Biochemist: What is the target, and where does the binder sit?

Structural biologist: It is a TrmB N-terminal domain-containing transcription regulator from the Asgard group, possibly just one domain of it. The site is a largely hydrophobic, helical surface with charged edges, formed by segments near both ends of the chain. Every structure, gain, loss and tie we discuss is a computational estimate, not a measurement.

Biochemist: The target sequence is: MADLDSREIYQLLLAISSYTELKRKILMCLAHVYPQAVSGVQLSKMIGYSGQARTLYRGVLDRLKADKVILLDKLTPKLYSIRINHNHHLMNMLVELAQKWGNSLKEKYDVILQKDEQNE

Our starting minibinder is: MTKKEIKEAAKIAAKNPESEEVKKIIKSMSDDDHFLFLREYKKISSTIDTIKMSVFVLEQMKNGDSKLELLFRVLLMLN

Co-folded model of the target and the binder:
């Protein structure tokens, strides 16, 4: 963790930046709550998604599952369990960062980012 | 550093990234200045160039909590 080299840092930043904003929010949220799994309803609330569930699953979550960055398990015909795939090496790194810094930085960075955008 | 100074540093870095001049400027920055610098750099640079500059800034920092904190802030910024 503390000894990440520049190549690993580059690979993580490149991988995350290649996703859409929605996909990045999903990964950050899932990494933050790992090892906890969430439902589609819980995830939608966490990321502020207001679209249709079918669009979320078919357009976004299935692609993240295909990239092996999340686990998407069917618990019942209508209920899925969604969790970060900690076995993916970049997701393992993301989990460590999100858990160590996510809670302590959330309010600080949200306020700073919003304030700068208005004052610029 | 002031907001004006950070913006000027970002412009210098965009024209001549990874130069000794930019390296000196980065080493003089506080941890908050590093993030503000990268945010200004992002406004005038491609995503790939911003990632490369972020790595360059992180390389100038000692390993430890400050470096990891900046990495996490950059991950949020690229969101």
């Amino acid at each position: 963790m503390a000894d990440l080299d520049s190549r690993e840092i580059y690979q993580l930043l490149l991988a995350i930046s290649s996703y859409t904003e929605l996909k990045r929010k999903i990964l950050m949220c899932l990494a933050h709550v790992y090892p906890q799994a969430v439902s589609g309803v819980q995830l939608s609330k966490m990321i502020g998604y207001s679209g249709q569930a079918r669009t979320l699953y078919r357009g976004v979550l299935d692609r993240l599952k295909a990239d092996k960055v999340i686990l998407l398990d069917k618990l019942t015909p209508k209920l899925y369990s969604i969790r970060i795939n900690h076995n993916h090496h970049l997701m393992n790194m993301l989990v460590e960062l999100a858990q160590k810094w996510g809670n302590s930085l959330k309010e600080k960075y949200d306020v700073i980012l919003q304030k700068d955008e208005q004052n610029e | 550093m002031t907001k004006k100074e950070i913006k000027e540093a970002a412009k210098i870095a965009a024209k001549n990234p990874e130069s000794e001049e930019v390296k000196k400027i980065i080493k003089s920055m506080s941890d908050d200045d590093h993030f503000l610098f990268l945010r200004e750099y992002k406004k005038i640079s491609s995503t790939i160039d911003t990632i490369k500059m972020s790595v360059f800034v992180l390389e100038q920092m000692k390993n430890g909590d400050s470096k990891l904190e900046l990495l996490f802030r950059v991950l949020l910024m690229l969101n």

How do they meet?

Structural biologist: Mainly through the binder's fourth and fifth helices, which cover target residues including Ile9, Leu13, Leu97 and Trp101. Each round swaps binder residues in the best design so far, the incumbent, and is judged against it.

Biochemist: Round one is Arg73Gln/Leu78Ala, both in helix five. What happens?

Structural biologist: The pair is predicted to be tolerated, with no real change, so the incumbent stays. Position 73 only grazes the target either way. Ala78 gives up leucine's packing on target Leu13, while the backbone hydrogen bond to target Arg24 passes to binder Leu75. Neither original side chain seems essential.

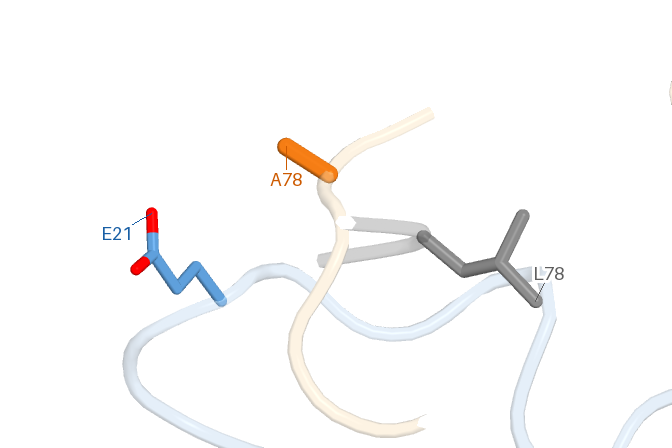
Leu78Ala near target Glu21, with the old binder laid onto the new pose; close-ups show old side chains in gray, new ones in orange and target residues in blue. Dashes in these pictures mark polar contacts in a single prediction; only those that persist from model to model count as bonds in the text.

Biochemist: What about Leu36Phe/Leu71Ser?

Structural biologist: Predicted affinity is far lower, and no reliable binding mode emerges. Leu36, in helix three, has no lasting target contact, but Leu71, in helix five, lies against target Ile9, Leu13 and Leu97. A small polar serine probably leaves that greasy patch unfilled, though Phe36 could also disturb the binder's fold.

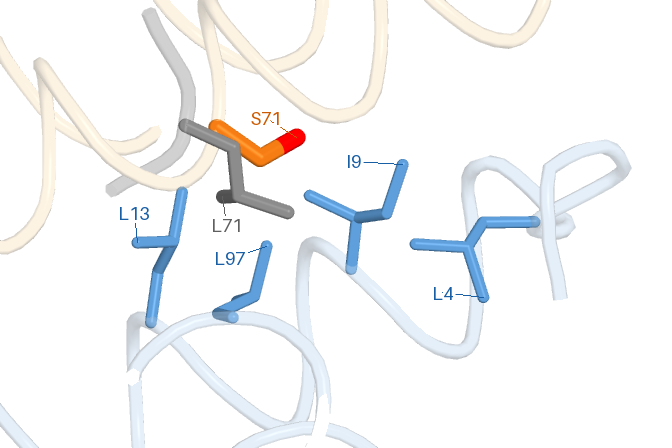
Leu71Ser with target Leu4, Ile9, Leu13 and Leu97.

Biochemist: And Ser28Glu/Asn79Gln?

Structural biologist: That is predicted to bind better and becomes the incumbent. Position 28, in helix two, makes no steady target contact before or after. At the binder's tail, Asn79 hydrogen-bonds to target Arg24, whereas Gln79 only brushes it and Ser17. Binder Leu78 gains packing on that serine, but the contacts don't clearly explain the improvement.

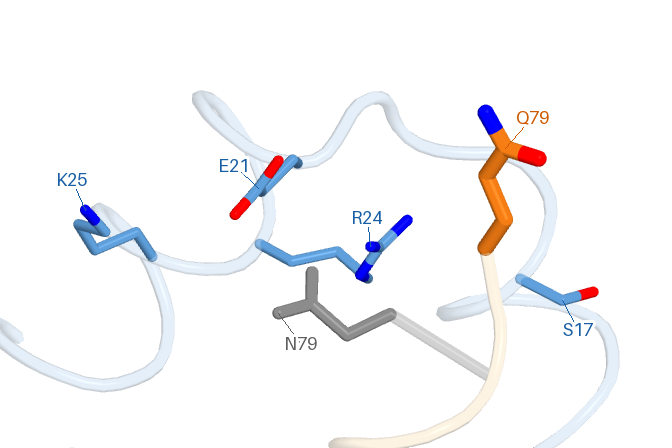
Asn79Gln with target Ser17, Glu21, Arg24 and Lys25.

Biochemist: Next comes Leu68Arg, in helix five.

Structural biologist: It is expected to help, and we carry it forward. Leucine rests on the target's first few residues, Leu97 and Trp101. Arginine keeps the packing on target Met1, Leu4 and Leu97, and adds a salt bridge to Glu96 and a hydrogen bond to the Ala2 backbone. Its oily stem and charged tip seem suited to the border of the hydrophobic patch.

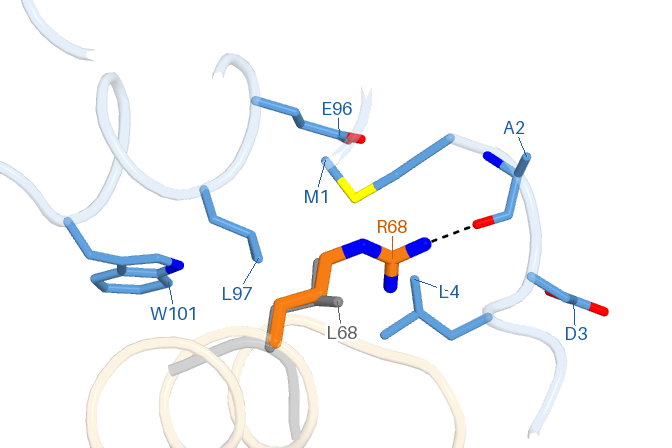
Leu68Arg with target Met1, Ala2, Leu4, Glu96 and Leu97.

Biochemist: How does Phe72Leu/Leu76Phe fare, further along that helix?

Structural biologist: It scores far below the incumbent. Phe72 spans target Leu97, Ala98, Trp101 and Leu105, while leucine reaches only Leu97 and Trp101. Phe76 keeps target Met28 but loses Leu105 and the backbone hydrogen bond to Lys108. Moving the ring one turn apparently doesn't replace its original packing.

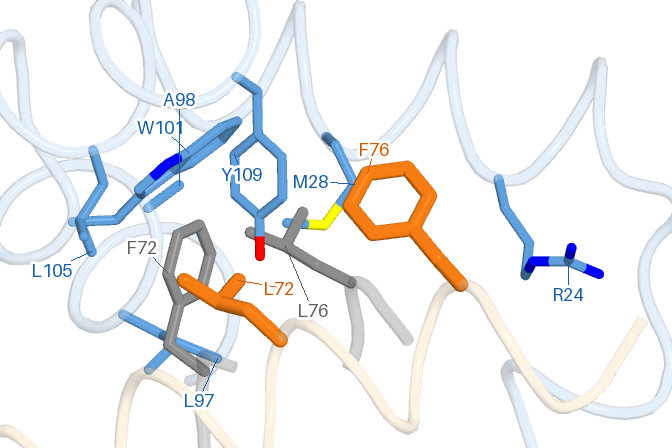
Phe72Leu/Leu76Phe with target Met28, Leu97, Ala98, Trp101 and Leu105.

Biochemist: Then Ile48Glu/Phe72Met?

Structural biologist: This is predicted to bind much worse. Position 48, in helix four, skims the target with either residue. Met72 retains most of the ring's partners but misses target Ala98, and binder Arg68 ends up near the like charge of target Lys100. A flexible chain may fill this hollow less well, although Glu48 could contribute.

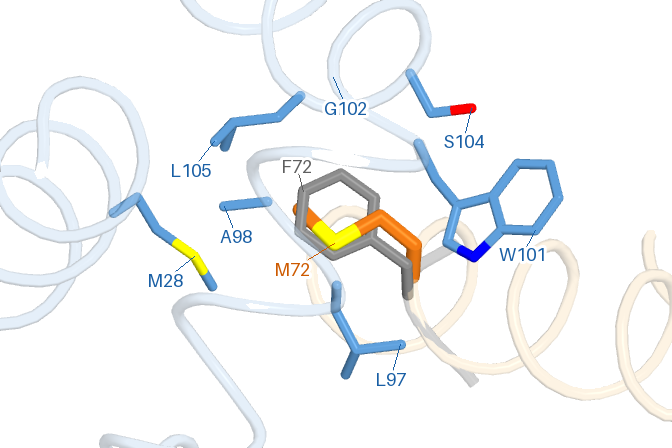
Phe72Met with target Leu97, Ala98, Trp101 and Leu105.

Biochemist: What do the predictions make of Ile48Phe/Lys67Asp?

Structural biologist: The pair is expected to hurt badly. Phe48 gains packing on target Tyr10, but in helix five, Asp67 mostly loses the lysine's contact with target Leu4. Binder Asn63 also leaves target Asp3. A short acid may be unwelcome near that aspartate, though I can't separate the swaps.

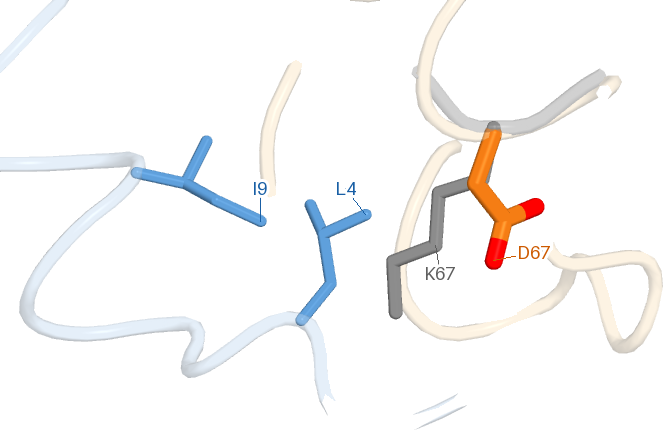
Lys67Asp with target Leu4 and Ile9.

Biochemist: Round eight is Ser54Phe/Leu71Ile.

Structural biologist: It is predicted to be very damaging, with no dependable docking arrangement. Ser54, in helix four, just reaches target Leu13, which Leu71 also covers. A ring could crowd that spot, or isoleucine's branch beside the backbone could fit poorly where leucine sits.

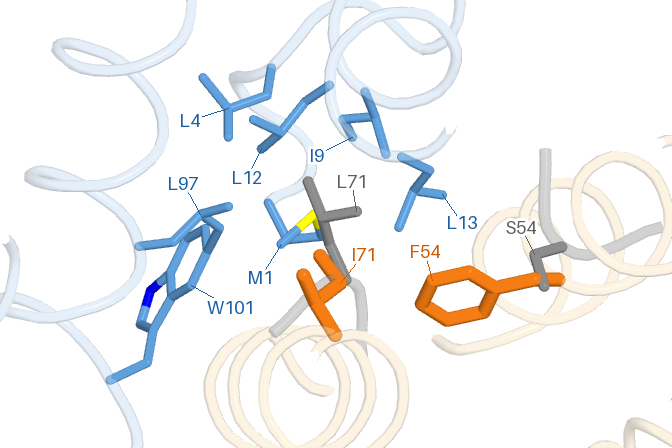
Leu71Ile and Ser54Phe with target Ile9, Leu12, Leu13 and Leu97.

Biochemist: What about Asn63Pro, in the loop before helix five?

Structural biologist: It scores level with the incumbent and isn't kept. Both residues lean on target Asp3, so the loop seems to accept proline's rigidity without any clear benefit.

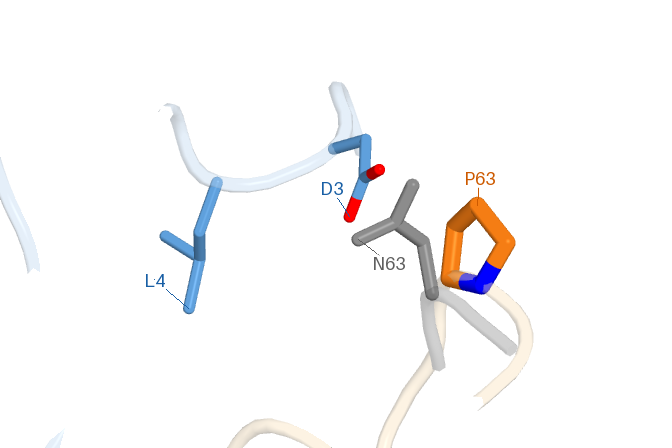
Asn63Pro with target Asp3 and Leu4.

Biochemist: And the combination Asn63Pro/Glu69His?

Structural biologist: Predicted affinity is higher, so both enter the incumbent. Pro63 still meets target Asp3, which gains a salt bridge from binder Lys67. His69, in helix five, lies on target Trp101 as glutamate does, and a ring may suit that aromatic neighbour better. Since proline alone is neutral, the gain probably comes from histidine or the pairing.

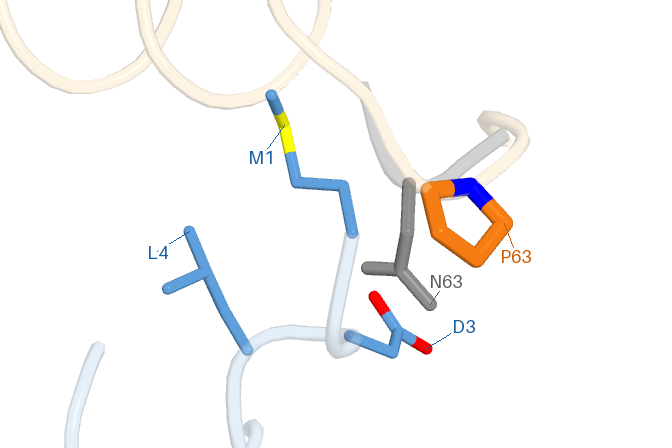
Asn63Pro with target Met1, Asp3 and Leu4.

Biochemist: Next is Lys67Arg/Leu76Ile.

Structural biologist: That scores well below the incumbent, by a large margin. Arg67 trades the salt bridge to target Asp3 for a hydrogen bond to the Leu4 backbone. Leu76, by now resting on target Ser104 with its backbone bonded to Lys108, becomes an isoleucine with only glancing contacts. Preserving charge and hydrophobicity apparently isn't enough when the shapes change.

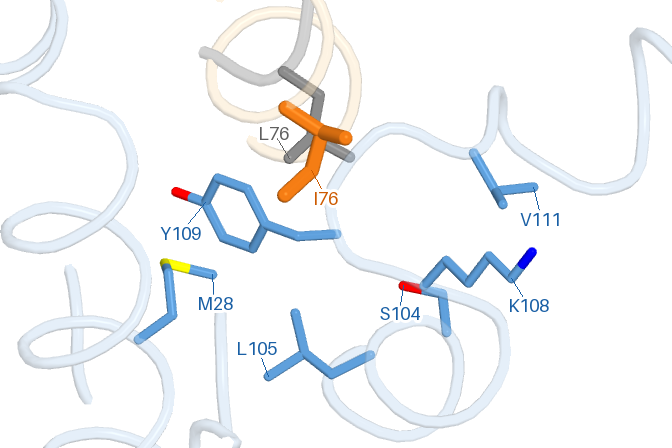
Leu76Ile with target Met28, Ser104, Leu105, Lys108 and Tyr109.

Biochemist: How does His69Trp do?

Structural biologist: Predicted affinity is about unchanged, so histidine stays. Tryptophan keeps the contact with target Trp101 and extends to Ser104. There appears to be room for a larger ring, but little reward.

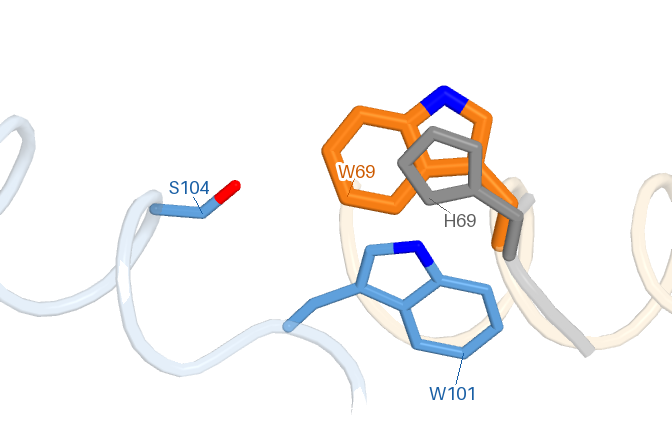
His69Trp with target Trp101 and Ser104.

Biochemist: And Arg68Lys/His69Ile?

Structural biologist: The design is predicted to bind far worse. Lys68 keeps the salt bridge to target Glu96, but loses the Ala2 hydrogen bond and the packing on Leu4 and Leu97, and sits near positive Lys100. Ile69 still meets target Trp101. I suspect arginine supplies more than charge, though isoleucine may share the blame.

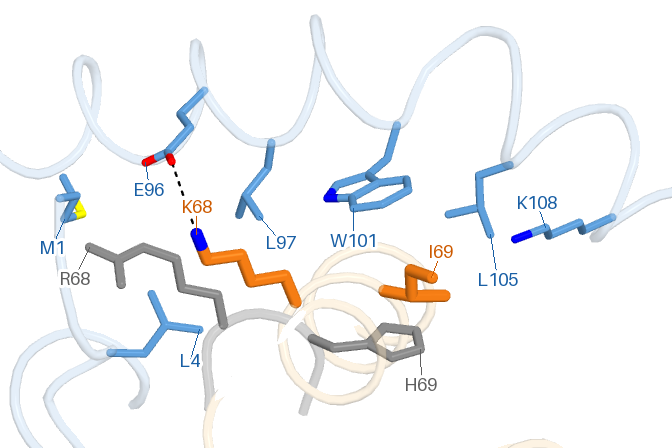
Arg68Lys/His69Ile with target Leu4, Glu96, Leu97 and Trp101.

Biochemist: What happens with Leu58Val/Phe72Pro?

Structural biologist: It is expected to hurt greatly, and the binder shifts on the target. In helix four, the shorter Val58 hardly reaches target Ile9, which leucine packs against. Pro72 retains only target Trp101. Proline also lacks the backbone NH that a helix needs, so it may distort helix five.

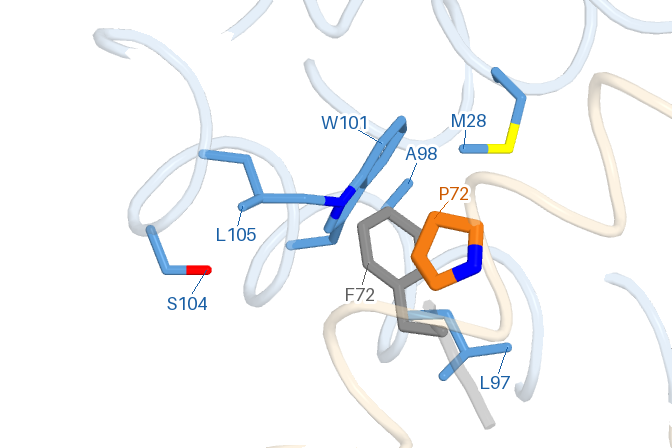
Phe72Pro with target Leu97, Ala98, Trp101 and Leu105.

Biochemist: Round fifteen is Leu71Phe/Leu75His.

Structural biologist: Predicted affinity is much lower, and the complex has no trustworthy model. These leucines, a turn apart, share target Leu13, with Leu75 also covering target Leu12 and Ile16. Phenylalanine may be too bulky for its slot, and histidine too polar for such aliphatic surroundings.

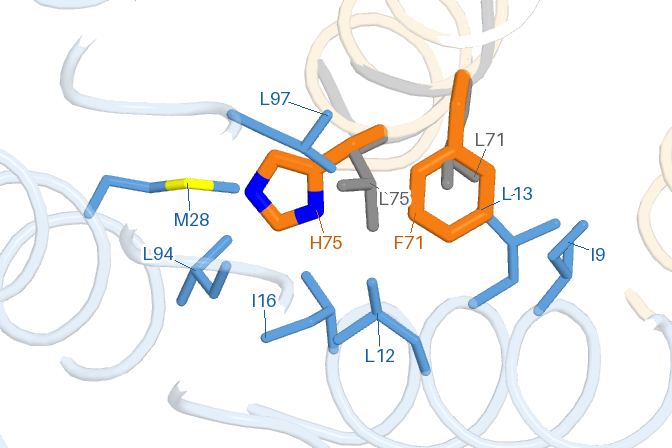
Leu71Phe/Leu75His laid onto the earlier design's pose, with target Ile9, Leu12, Leu13, Ile16 and Leu97.

Biochemist: What about His69Trp/Leu76Glu?

Structural biologist: Together they are predicted to be severely damaging. Neither new residue holds a steady contact, so position 69 loses target Trp101, and position 76 loses Ser104 and Lys108. Because Trp69 alone is tolerated, glutamate is the likelier cause, perhaps because its charge sits poorly near target Met28 and Leu105.

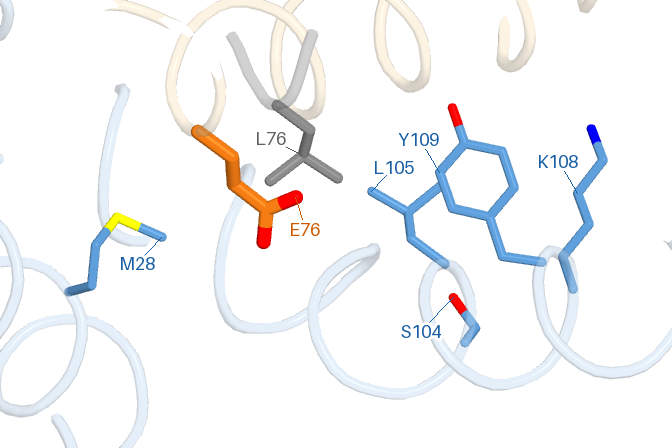
Leu76Glu with target Met28, Ser104, Leu105 and Lys108.

Biochemist: And Phe72Ile by itself?

Structural biologist: It scores far below the incumbent. Isoleucine keeps target Leu97 and Trp101 but misses Ala98 and Leu105, and binder Arg68 loses its hold on target Ala2 and Leu4. Here the cost belongs to a single swap. Every replacement of Phe72 so far loses Ala98, suggesting that the ring's breadth and reach matter beyond mere hydrophobicity.

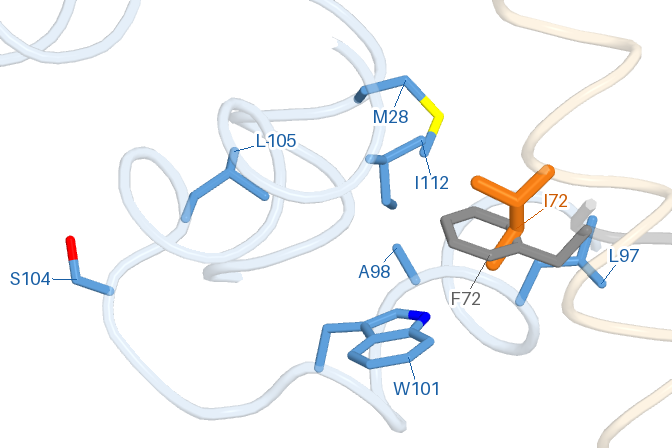
Phe72Ile with target Leu97, Ala98, Trp101 and Leu105.

Biochemist: How about Leu71Met/Gln79Met?

Structural biologist: That is predicted to bind much worse. Met71 picks up target Leu4 and Leu12 but leaves Leu13. In the incumbent, Gln79 now packs against target Arg24 and hydrogen-bonds to Tyr109; Met79 keeps Arg24 and reaches Met28, but loses the tyrosine. Binder Leu76 loses its partners too. New salt bridges from binder Lys3 and Arg39 to target Glu120 and Asp116 apparently can't compensate.

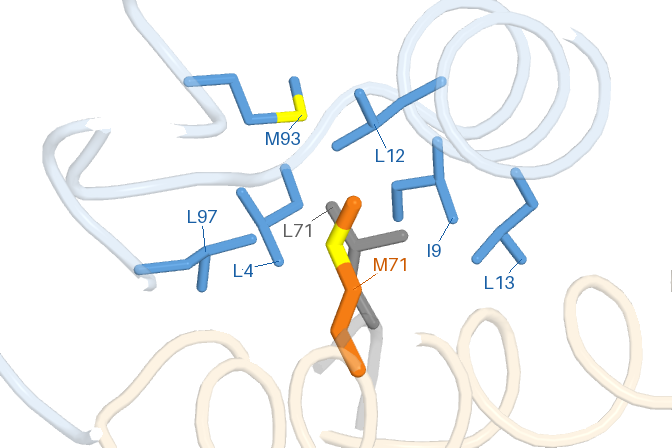
Leu71Met with target Leu4, Ile9, Leu12, Leu13 and Leu97.

Biochemist: And Glu59Gln/Leu76Ala?

Structural biologist: Predicted affinity is lower, so the incumbent stays. Gln59, in helix four, preserves glutamate's packing and hydrogen bond with target Ser6. Ala76 meets target Tyr109 but gives up Ser104 and the backbone bond to Lys108. That makes the smaller side chain at 76 the likelier cause, though it isn't isolated.

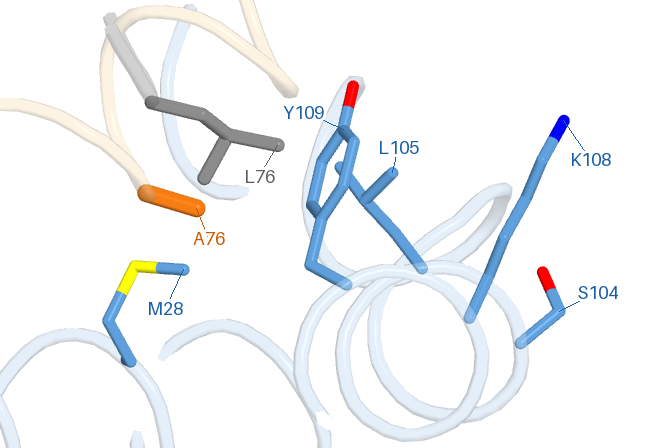
Leu76Ala with target Ser104, Leu105, Lys108 and Tyr109.

Biochemist: Which design comes out best overall?

Structural biologist: The one from round ten, carrying Ser28Glu/Asn63Pro/Leu68Arg/Glu69His/Asn79Gln. It is predicted to bind far better than the start, with a confidently modelled interface.

Its sequence is: MTKKEIKEAAKIAAKNPESEEVKKIIKEMSDDDHFLFLREYKKISSTIDTIKMSVFVLEQMKPGDSKRHLLFRVLLMLQ

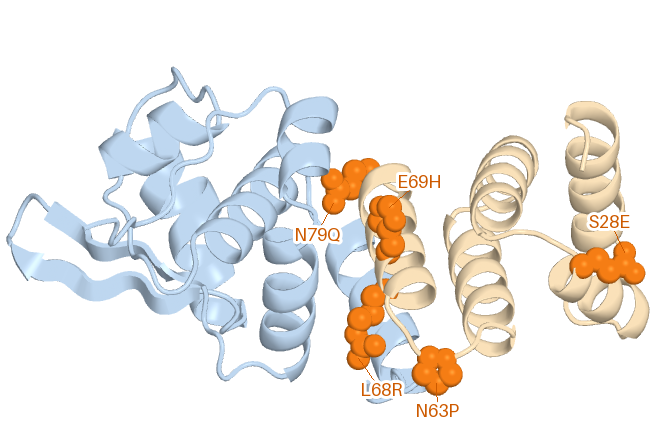
The final complex, with the target pale blue, the binder pale orange and side chains that differ from the start as orange spheres.

Biochemist: So what does this target want from a binder?

Structural biologist: The predictions favor a closely fitted hydrophobic face on helix five: Phe72 against target Leu97, Ala98, Trp101 and Leu105, with Leu71 and Leu75 around target Leu13, and Leu76 alongside. From helix four, Ile51, Val55 and Leu58 cover target Ile9, Tyr10 and Leu14, while Glu59 bonds to Ser6. Of these choices, only Phe72 is supported by a lone swap.

At the edges, they favor Arg68, which combines packing with polar bonds to target Glu96 and Ala2. The best design also pairs Lys67 with target Asp3, Asp65 with target Lys100 and Gln79 with target Tyr109, and sets a ring at 69 against target Trp101. Positions 63, 73 and 78 look more forgiving.

They disfavor giving up the ring at 72, and probably polar residues or proline in the hydrophobic face and an acid at 67. Even conservative swaps at 71 and 76 deserve caution, since every design that alters either leucine is predicted to bind worse.